The target is a plasmid stabilization system protein from Maricaulaceae.

Target sequence: MRIELSTRAAADLRNLYLQGAEDFGILQAENYLATLEDSLRLIGEFPYAGTAGNSTDPTLRAYSVKSHRILYRIRDGSVPLIIRILHARQLPPELA

Starting nanobody binder, numbered sequentially along the chain: QVQLQESGGGLVQPGGSLRLSCAASGSISSNDVVGWYRQAPGKQREPVAISVTPDNTVYAEPVKGRFTISRDNAQNKVYLQMNSLKPEDTAVYYCWLRSEDLPRPSWGQGTQVTVSS

This is the structural model for those sequences.
């Protein structure tokens, strides 16, 4: 509850779970999802836990978890906004 | 399952220092996330500090500049050095670990820190 999940990030989570369940089975997908959700909680509690990478935007950060990165924005007076949850190969250039 | 046991709590005067230790029953790797939380009477448990990697530590604003989290992976220990203690730091302090190998984080039982004149 200490973060805001964008529509696109919510879809990323659903797609990641569905793909994981198909590829590795439901138990593995649920465990992976639990780790991702715990990482989202950590970002809410510690907004600076991610790194700025190569971005010129100082509010944009990425948090690495397993083979994925959580792309999010730090906002003054608001909880962090989760923008995307992408496989490490899919990172935008400004965060590579 | 990783078991965590905190120690080093106690009664200290304002301005004093304490060092909390957390012993883990299993190995702590550089990929594990470790941290400290605290719960004051009548309040919800709140974050204090985390070590995302050995080189990436993050602190809650009320403790920034006063507390330092560290770890000794060779001895499977996590520490919290608490300096310039204030009465509002009075709480039960919990060690926390998210192991790379387990789906859920582990919590210690807590150690009481009391800062009082």
């Amino acid at each position: 509850m200490r973060i805001e999940l964008s529509t696109r990030a919510a879809a990323d989570l659903r797609n990641l779970y569905l793909q994981g369940a198909e590829d590795f089975g439901i138990l593995q997908a649920e465990n992976y999802l639990a780790t991702l959700e715990d990482s989202l909680r950590l970002i809410g509690e510690f907004p600076y836990a991610g790194t700025a990478g190569n971005s010129t935007d100082p509010t944009l950060r990425a948090y690495s978890v397993k083979s994925h990165r959580i792309l999010y924005r730090i906002r003054d007076g608001s909880v962090p906004l989760i923008i995307r949850i992408l496989h490490a190969r899919q990172l935008p250039p400004e965060l590579a | 399952q990783v078991q965590l046991q905190e120690s080093g709590g106690g009664l200290v005067q304002p301005g004093g220092s304490l060092r909390l230790s957390c012993a883990a029953s299993g190995s702590i790797s550089s990929n594990d996330v470790v941290g400290w939380y605290r719960q004051a009477p009548g309040k919800q448990r709140e974050p204090v500090a985390i070590s995302v990697t050995p080189d990436n530590t993050v602190y809650a604003e009320p403790v920034k500049g006063r507390f330092t989290i560290s770890r000794d992976n060779a001895q499977n220990k996590v520490y919290l050095q608490m300096n310039s203690l204030k009465p509002e730091d009075t709480a039960v302090y919990y060690c926390w670990l998210r192991s790379e190998d387990l789906p859920r984080p582990s919590w210690g039982q807590g150690t009481q820190v009391t800062v009082s004149s």

All structures and binding outcomes here are computed predictions; none was measured in an experiment.

## Position 58

Problem: In the binder's CDR2, Val58 rests against target Phe46, Tyr48 and Ala49. What does Val58Asn do?

Solution: The swap brings a predicted gain and enters the working design. Asn58 keeps Phe46 and Ala49 but leaves Tyr48, while binder Arg104 gains a hydrogen bond to target Asn31. A polar amide may suit this loop's edge, though the contacts offer no clear explanation.

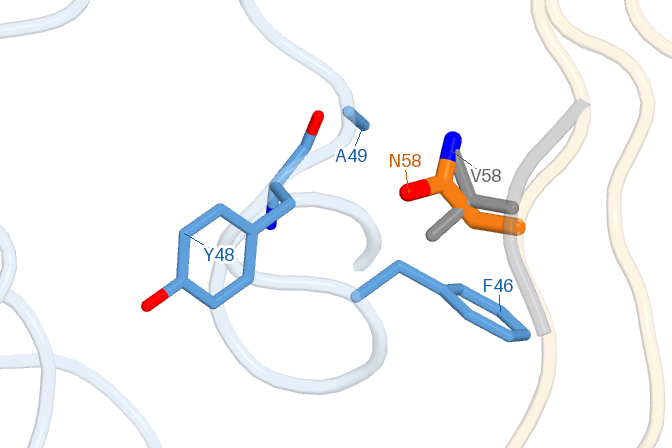
Val58Asn beside target Phe46, Tyr48 and Ala49, with the old side chain gray, the new one orange and target residues blue. Throughout, dashed lines are the polar contacts of just the one model drawn; the description keeps to bonds found in a majority of the models.

## Positions 98 and 103

Problem: In CDR3, Arg98 forms a salt bridge with target Asp38 and hydrogen bonds to Ser39 and the Thr35 backbone. Pro103 touches target Asn31, and its backbone bonds to Thr35. How does Arg98Asn/Pro103Leu fare?

Solution: A large loss is predicted, and the complex cannot be modelled reliably. Short, neutral asparagine cannot replace a salt bridge, but either swap could be responsible.

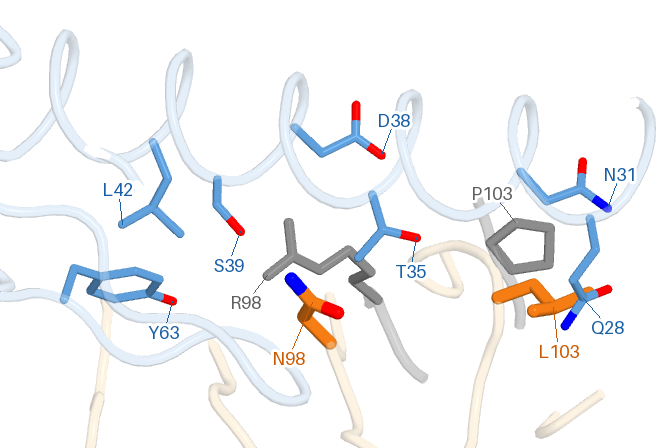
Arg98Asn/Pro103Leu near target Asn31, Thr35, Asp38 and Ser39.

## Position 52

Problem: Val52 in CDR2 leans on target Tyr63. What follows from Val52Phe?

Solution: It is computed to be unfavorable. The ring adds target Leu42, Phe46 and Ala49, and binder Leu102 bonds through its backbone to target Lys66. However, framework Tyr37 loses its hold on target Arg41 and Glu45, suggesting that the bulk shifts the binder.

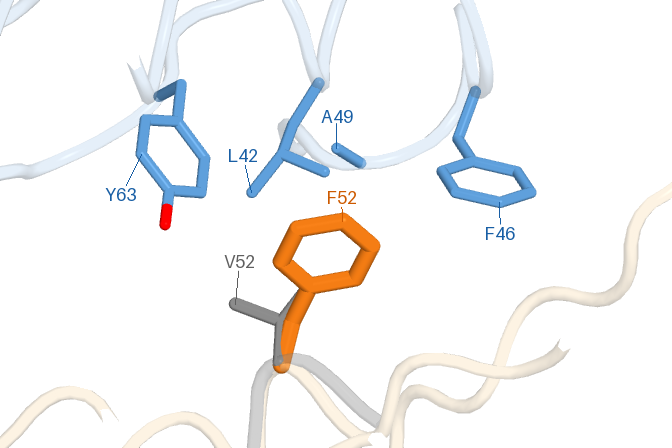
Val52Phe among target Leu42, Phe46, Ala49 and Tyr63.

## Positions 33 and 96

Problem: Val33 in CDR1 grazes target Leu42 and Tyr63, and Trp96 in CDR3 packs against Leu42. What about Val33Ile/Trp96His?

Solution: The pair is predicted to be deleterious. Ile33 and binder Arg98 reach Leu42, and Arg98 pairs with target Glu45, but His96 makes no lasting contact. Binder Tyr37, Val52 and Asn58 also lose contacts. Smaller, polar histidine may cover Leu42 poorly, though neither swap is tested alone.

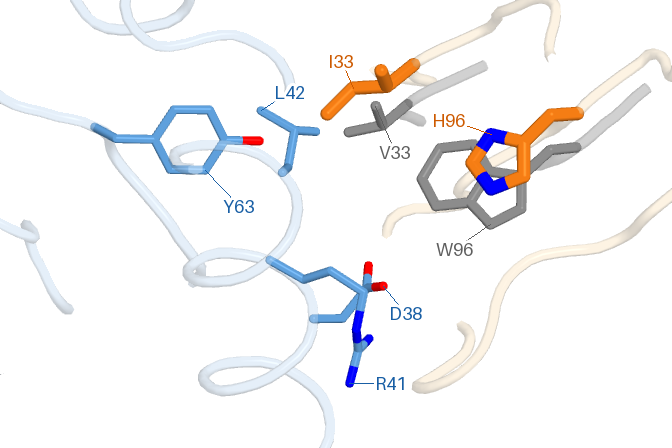
Val33Ile/Trp96His near target Asp38, Arg41, Leu42 and Tyr63.

## Methionine at 59

Problem: Tyr59 in CDR2 only brushes target Phe46. Does Tyr59Met matter?

Solution: It is predicted to be neutral and is not kept. Met59 is just as peripheral, so the ring seems dispensable. Binder Arg104 loses its bond to target Asn31 at no evident cost.

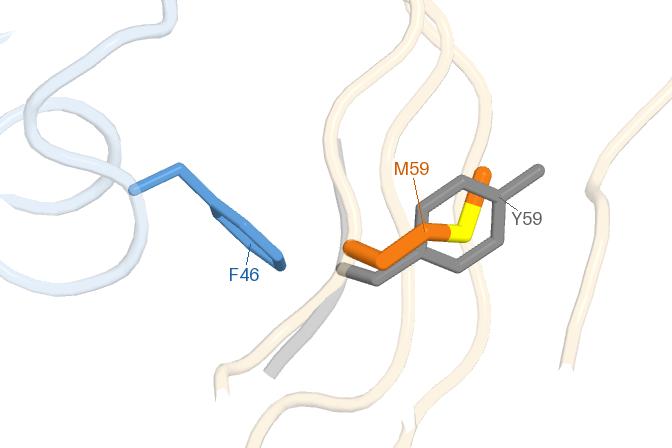
Tyr59Met beside target Phe46.

## Leucine at 103

Problem: Pro103 contacts target Asn31 and Thr35. What does Pro103Leu do alone?

Solution: The result is a large predicted loss. Leu103 still touches Asn31 but loses the backbone bond to Thr35. Binder Arg98 and Arg104 lose bonds to the same helix, outweighing, it seems, a new one from binder Asn58 to target Ala49. Proline may hold a loop shape that leucine cannot.

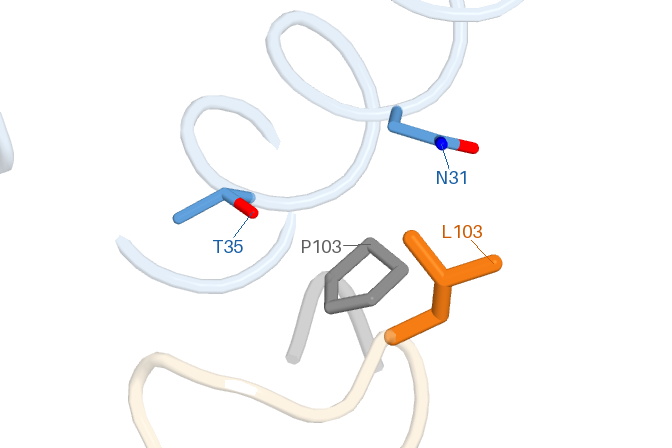
Pro103Leu beside target Asn31 and Thr35.

## Position 104

Problem: Arg104 in CDR3 hydrogen-bonds to target Asn31. How does Arg104Tyr compare?

Solution: Little change is predicted, and arginine stays. Tyr104 lies against target Ala34 instead, apparently an even trade of a polar contact for packing.

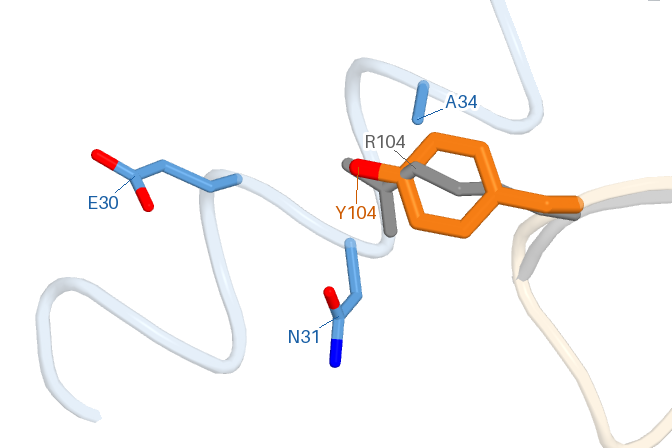
Arg104Tyr near target Glu30, Asn31 and Ala34.

## Positions 33 and 103

Problem: Val33 skims target Leu42 and Tyr63, while Pro103 meets target Asn31 and Thr35. What happens with Val33Phe/Pro103Asn?

Solution: This variant is computed to be strongly unfavorable, with no dependable binding arrangement. Phenylalanine may crowd the interface, or asparagine may loosen CDR3; the effects cannot be separated.

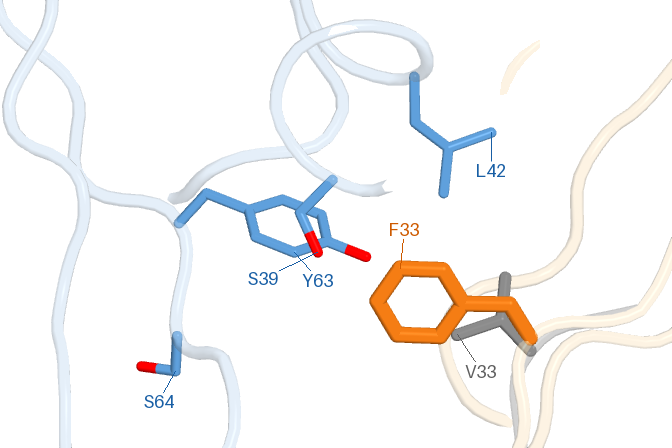
Val33Phe, overlaid on the earlier design's pose, near target Ser39, Leu42, Tyr63 and Ser64.

## Tryptophan at 59

Problem: Tyr59 has only a glancing contact with target Phe46. What does Tyr59Trp change?

Solution: Predicted binding stays about level, so the working design stands. The larger ring still only grazes Phe46, probably lying too far out to help. Binder Arg104 again lets go of target Asn31.

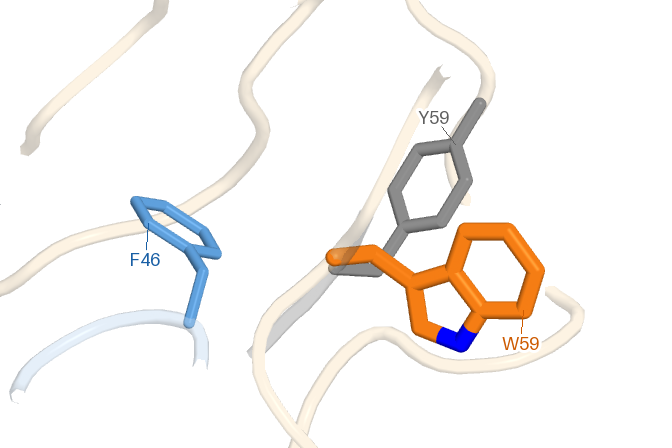
Tyr59Trp beside target Phe46.

## Phenylalanine at 50

Problem: Ile50 in CDR2 sits against target Leu42 and Phe46. How does Ile50Phe fare?

Solution: A large loss is predicted, and the binder has no trustworthy placement. The patch is hydrophobic, but a rigid aromatic ring is probably too big for the space.

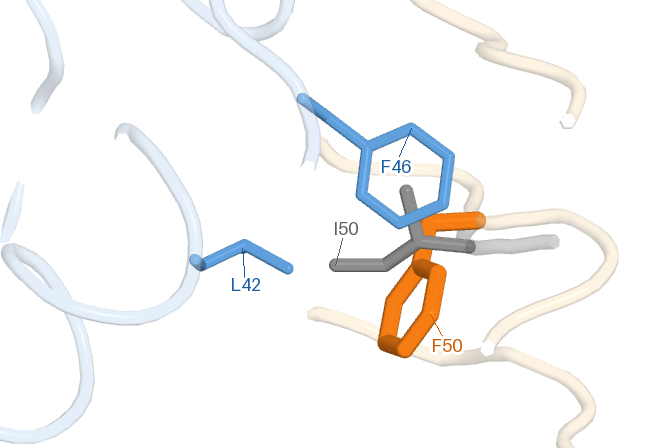
Ile50Phe beside target Leu42 and Phe46.

## Phenylalanine at 59

Problem: Tyr59 lies at the fringe of target Phe46. What is the effect of Tyr59Phe?

Solution: The swap is computed to be neutral and is set aside. The faint contact remains, and binder Arg104's bond to target Asn31 drops out. The tyrosine hydroxyl appears to add little.

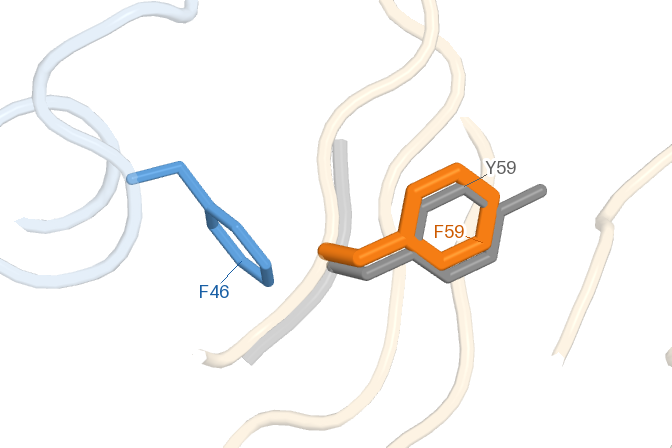
Tyr59Phe beside target Phe46.

## Positions 99 and 103

Problem: Ser99 in CDR3 makes no stable contact, and Pro103 touches target Asn31 and Thr35. What does Ser99Ala/Pro103Tyr do?

Solution: The pair is predicted to be beneficial, and both swaps join the working design. Tyr103 keeps proline's contacts, packs against target Tyr32 and Lys66, and hydrogen-bonds to Gln28. Binder Leu102 gains a backbone bond to Lys66, while Arg98 loses some packing against target Asp38. Tyrosine's ring and hydroxyl plausibly help, but Ala99, though still off the target, could affect the loop's shape.

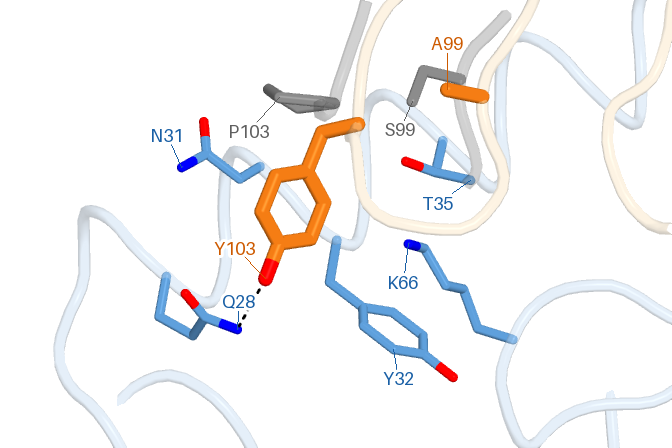
Ser99Ala/Pro103Tyr near target Gln28, Asn31, Tyr32, Thr35 and Lys66.

## Arginine at 103

Problem: Tyr103 now engages target Gln28, Asn31, Tyr32, Thr35 and Lys66. What follows from Tyr103Arg?

Solution: It is computed to be highly unfavorable. Arg103 only skims Asn31, and binder Arg98, Leu102 and Arg104 all lose hydrogen bonds. A flexible, positive side chain near Lys66 seems a poor substitute for a ring that steadies the loop.

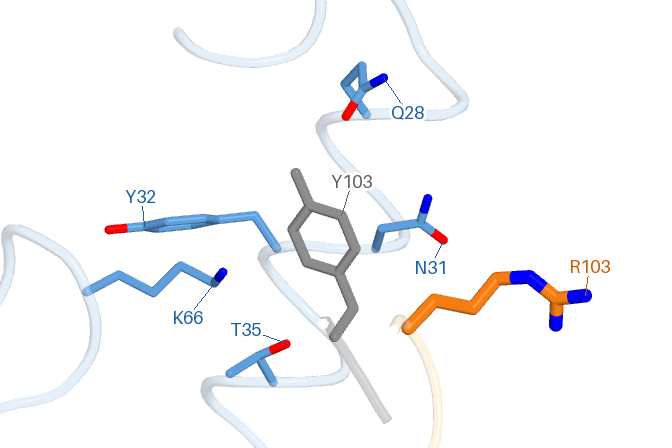
Tyr103Arg among target Gln28, Asn31, Tyr32, Thr35 and Lys66.

## Positions 50 and 104

Problem: Ile50 touches target Phe46, and Arg104 contacts target Asn31 and Ala34. How does Ile50Arg/Arg104Lys compare?

Solution: The predicted loss is large, and no reliable complex emerges. Position 104 tolerated tyrosine, so a bulky charge against the hydrophobic patch is the likelier cause, although Ile50Arg is not tested alone.

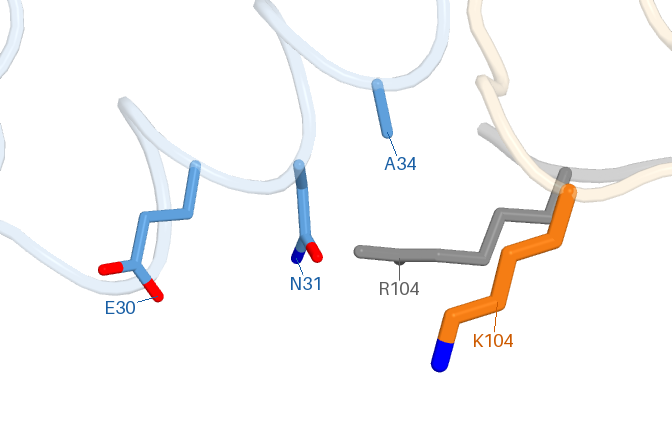
Arg104Lys, overlaid on the earlier design's pose, near target Glu30, Asn31 and Ala34.

## Positions 33 and 103 again

Problem: Val33 lightly touches target Leu42 and Tyr63, and Tyr103 spans target Gln28, Asn31, Tyr32, Thr35 and Lys66. What about Val33Ile/Tyr103Trp?

Solution: The variant is predicted to be severely deleterious, leaving the binder's position uncertain. Tryptophan is wider and lacks the hydroxyl, so it may not fit tyrosine's site. Ile33, present in an earlier predicted loss, may share the blame.

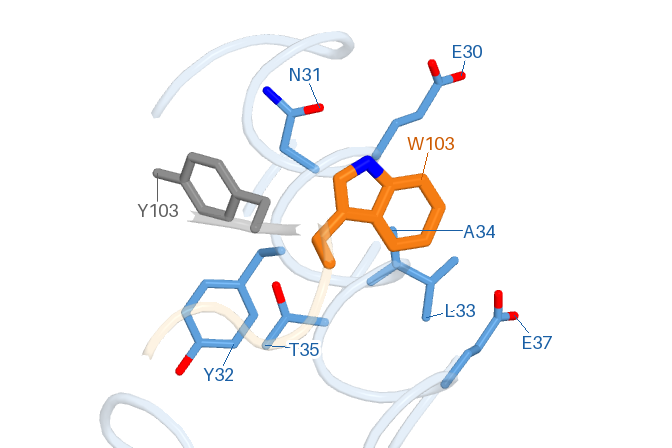
Tyr103Trp, overlaid on the earlier design's pose, near target Asn31, Tyr32 and Thr35.

## Positions 59 and 102

Problem: Tyr59 brushes target Phe46, and the backbone of Leu102 in CDR3 bonds to target Lys66. What does Tyr59Phe/Leu102Gly do?

Solution: Neither gain nor loss is predicted, and the pair is not adopted. Both contacts persist. Glycine can make the same backbone bond, which likely explains why the leucine side chain is expendable.

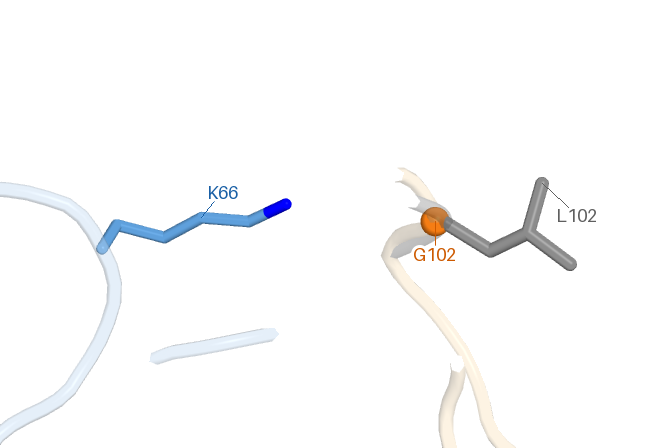
Leu102Gly beside target Lys66.

## Positions 103 and 105

Problem: Tyr103 bonds to target Gln28 and Thr35 and packs against Asn31, Tyr32 and Lys66. Pro105 in CDR3 rests on target Asp38. How does Tyr103His/Pro105Thr fare?

Solution: A large predicted loss follows. His103 bonds only to Thr35, and Thr105 hardly reaches Asp38. Binder Tyr37, Leu102 and Arg104 lose hydrogen bonds, though Asn58 gains target Tyr48 and Arg98 gains target Tyr63. A shorter ring, a looser loop or both may be responsible.

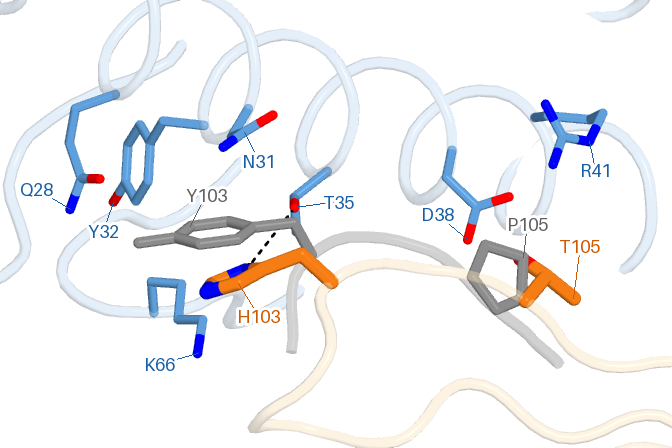
Tyr103His/Pro105Thr near target Gln28, Asn31, Tyr32, Thr35, Asp38 and Lys66.

## Position 52 again

Problem: Val52 packs against target Tyr63. What happens with Val52Trp?

Solution: It is computed to be very unfavorable, and the model settles on no credible complex. Tryptophan is larger than phenylalanine and fares worse, suggesting that room here is limited.

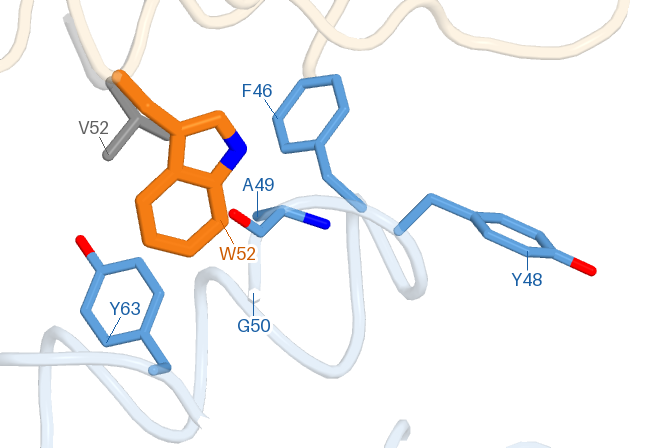
Val52Trp, overlaid on the earlier design's pose, near target Phe46, Tyr48, Ala49 and Tyr63.

## Leucine at 50

Problem: In the working design, Ile50 contacts target Phe46. What does Ile50Leu do?

Solution: The swap gives a predicted gain and is kept. Leu50 packs against both target Leu42 and Phe46. Leucine is the same size as isoleucine but branches farther from the backbone, which may let it fill the patch without crowding.

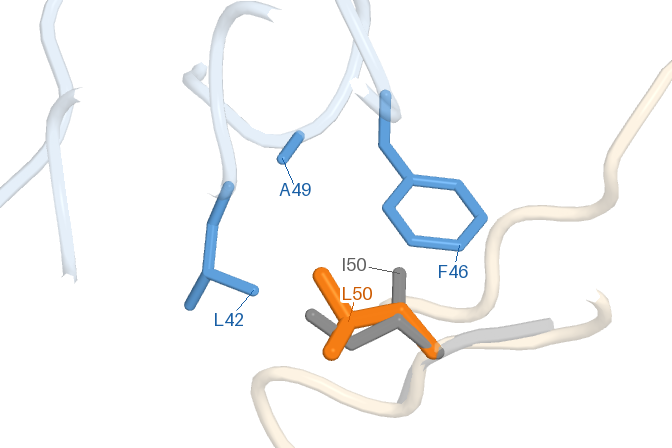
Ile50Leu beside target Leu42, Phe46 and Ala49.

## The resulting design

The best design carries Ile50Leu/Val58Asn/Ser99Ala/Pro103Tyr. It shows a large predicted gain over the start, and its interface is modelled with confidence.

Final sequence: QVQLQESGGGLVQPGGSLRLSCAASGSISSNDVVGWYRQAPGKQREPVALSVTPDNTNYAEPVKGRFTISRDNAQNKVYLQMNSLKPEDTAVYYCWLRAEDLYRPSWGQGTQVTVSS

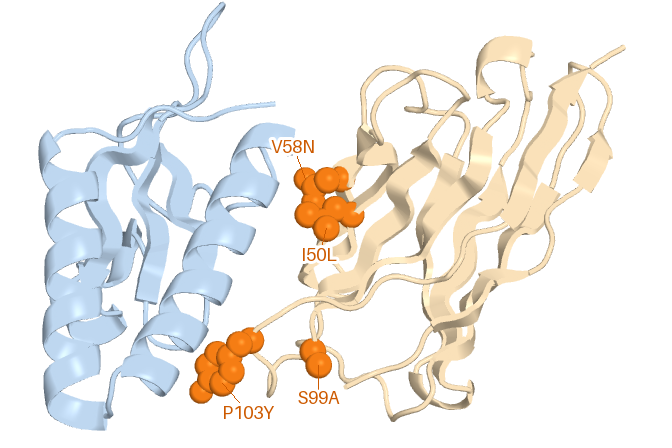
The final complex, with the target pale blue, the binder pale orange and side chains that differ from the start as orange spheres.

The predictions favor closely fitted hydrophobic side chains over target Leu42, Phe46 and Tyr63: leucine at binder position 50 and a small valine at 52, supported by Trp96 and framework Pro47. At the edge, binder Asn58 rests on target Phe46 and Ala49, and Asn56 bonds to the Ala49 backbone.

Along the target's helix, the favored design keeps binder Tyr37 on target Arg41 and Glu45, and binder Arg98 on target Thr35, Asp38 and Ser39. Tyrosine is preferred at binder position 103, where it both packs and hydrogen-bonds. Target Lys66 is held by the backbone of binder residues 100 and 102, and the tested swaps at 59, 102 and 104 suggest some freedom there.

The predictions argue against aromatic bulk at binder positions 50 and 52, and against leucine or arginine at 103. Charge at 50, larger residues at 33, other replacements at 103, and the removal of Trp96, Arg98 or Pro105 also merit caution, though their predicted losses come only from paired swaps.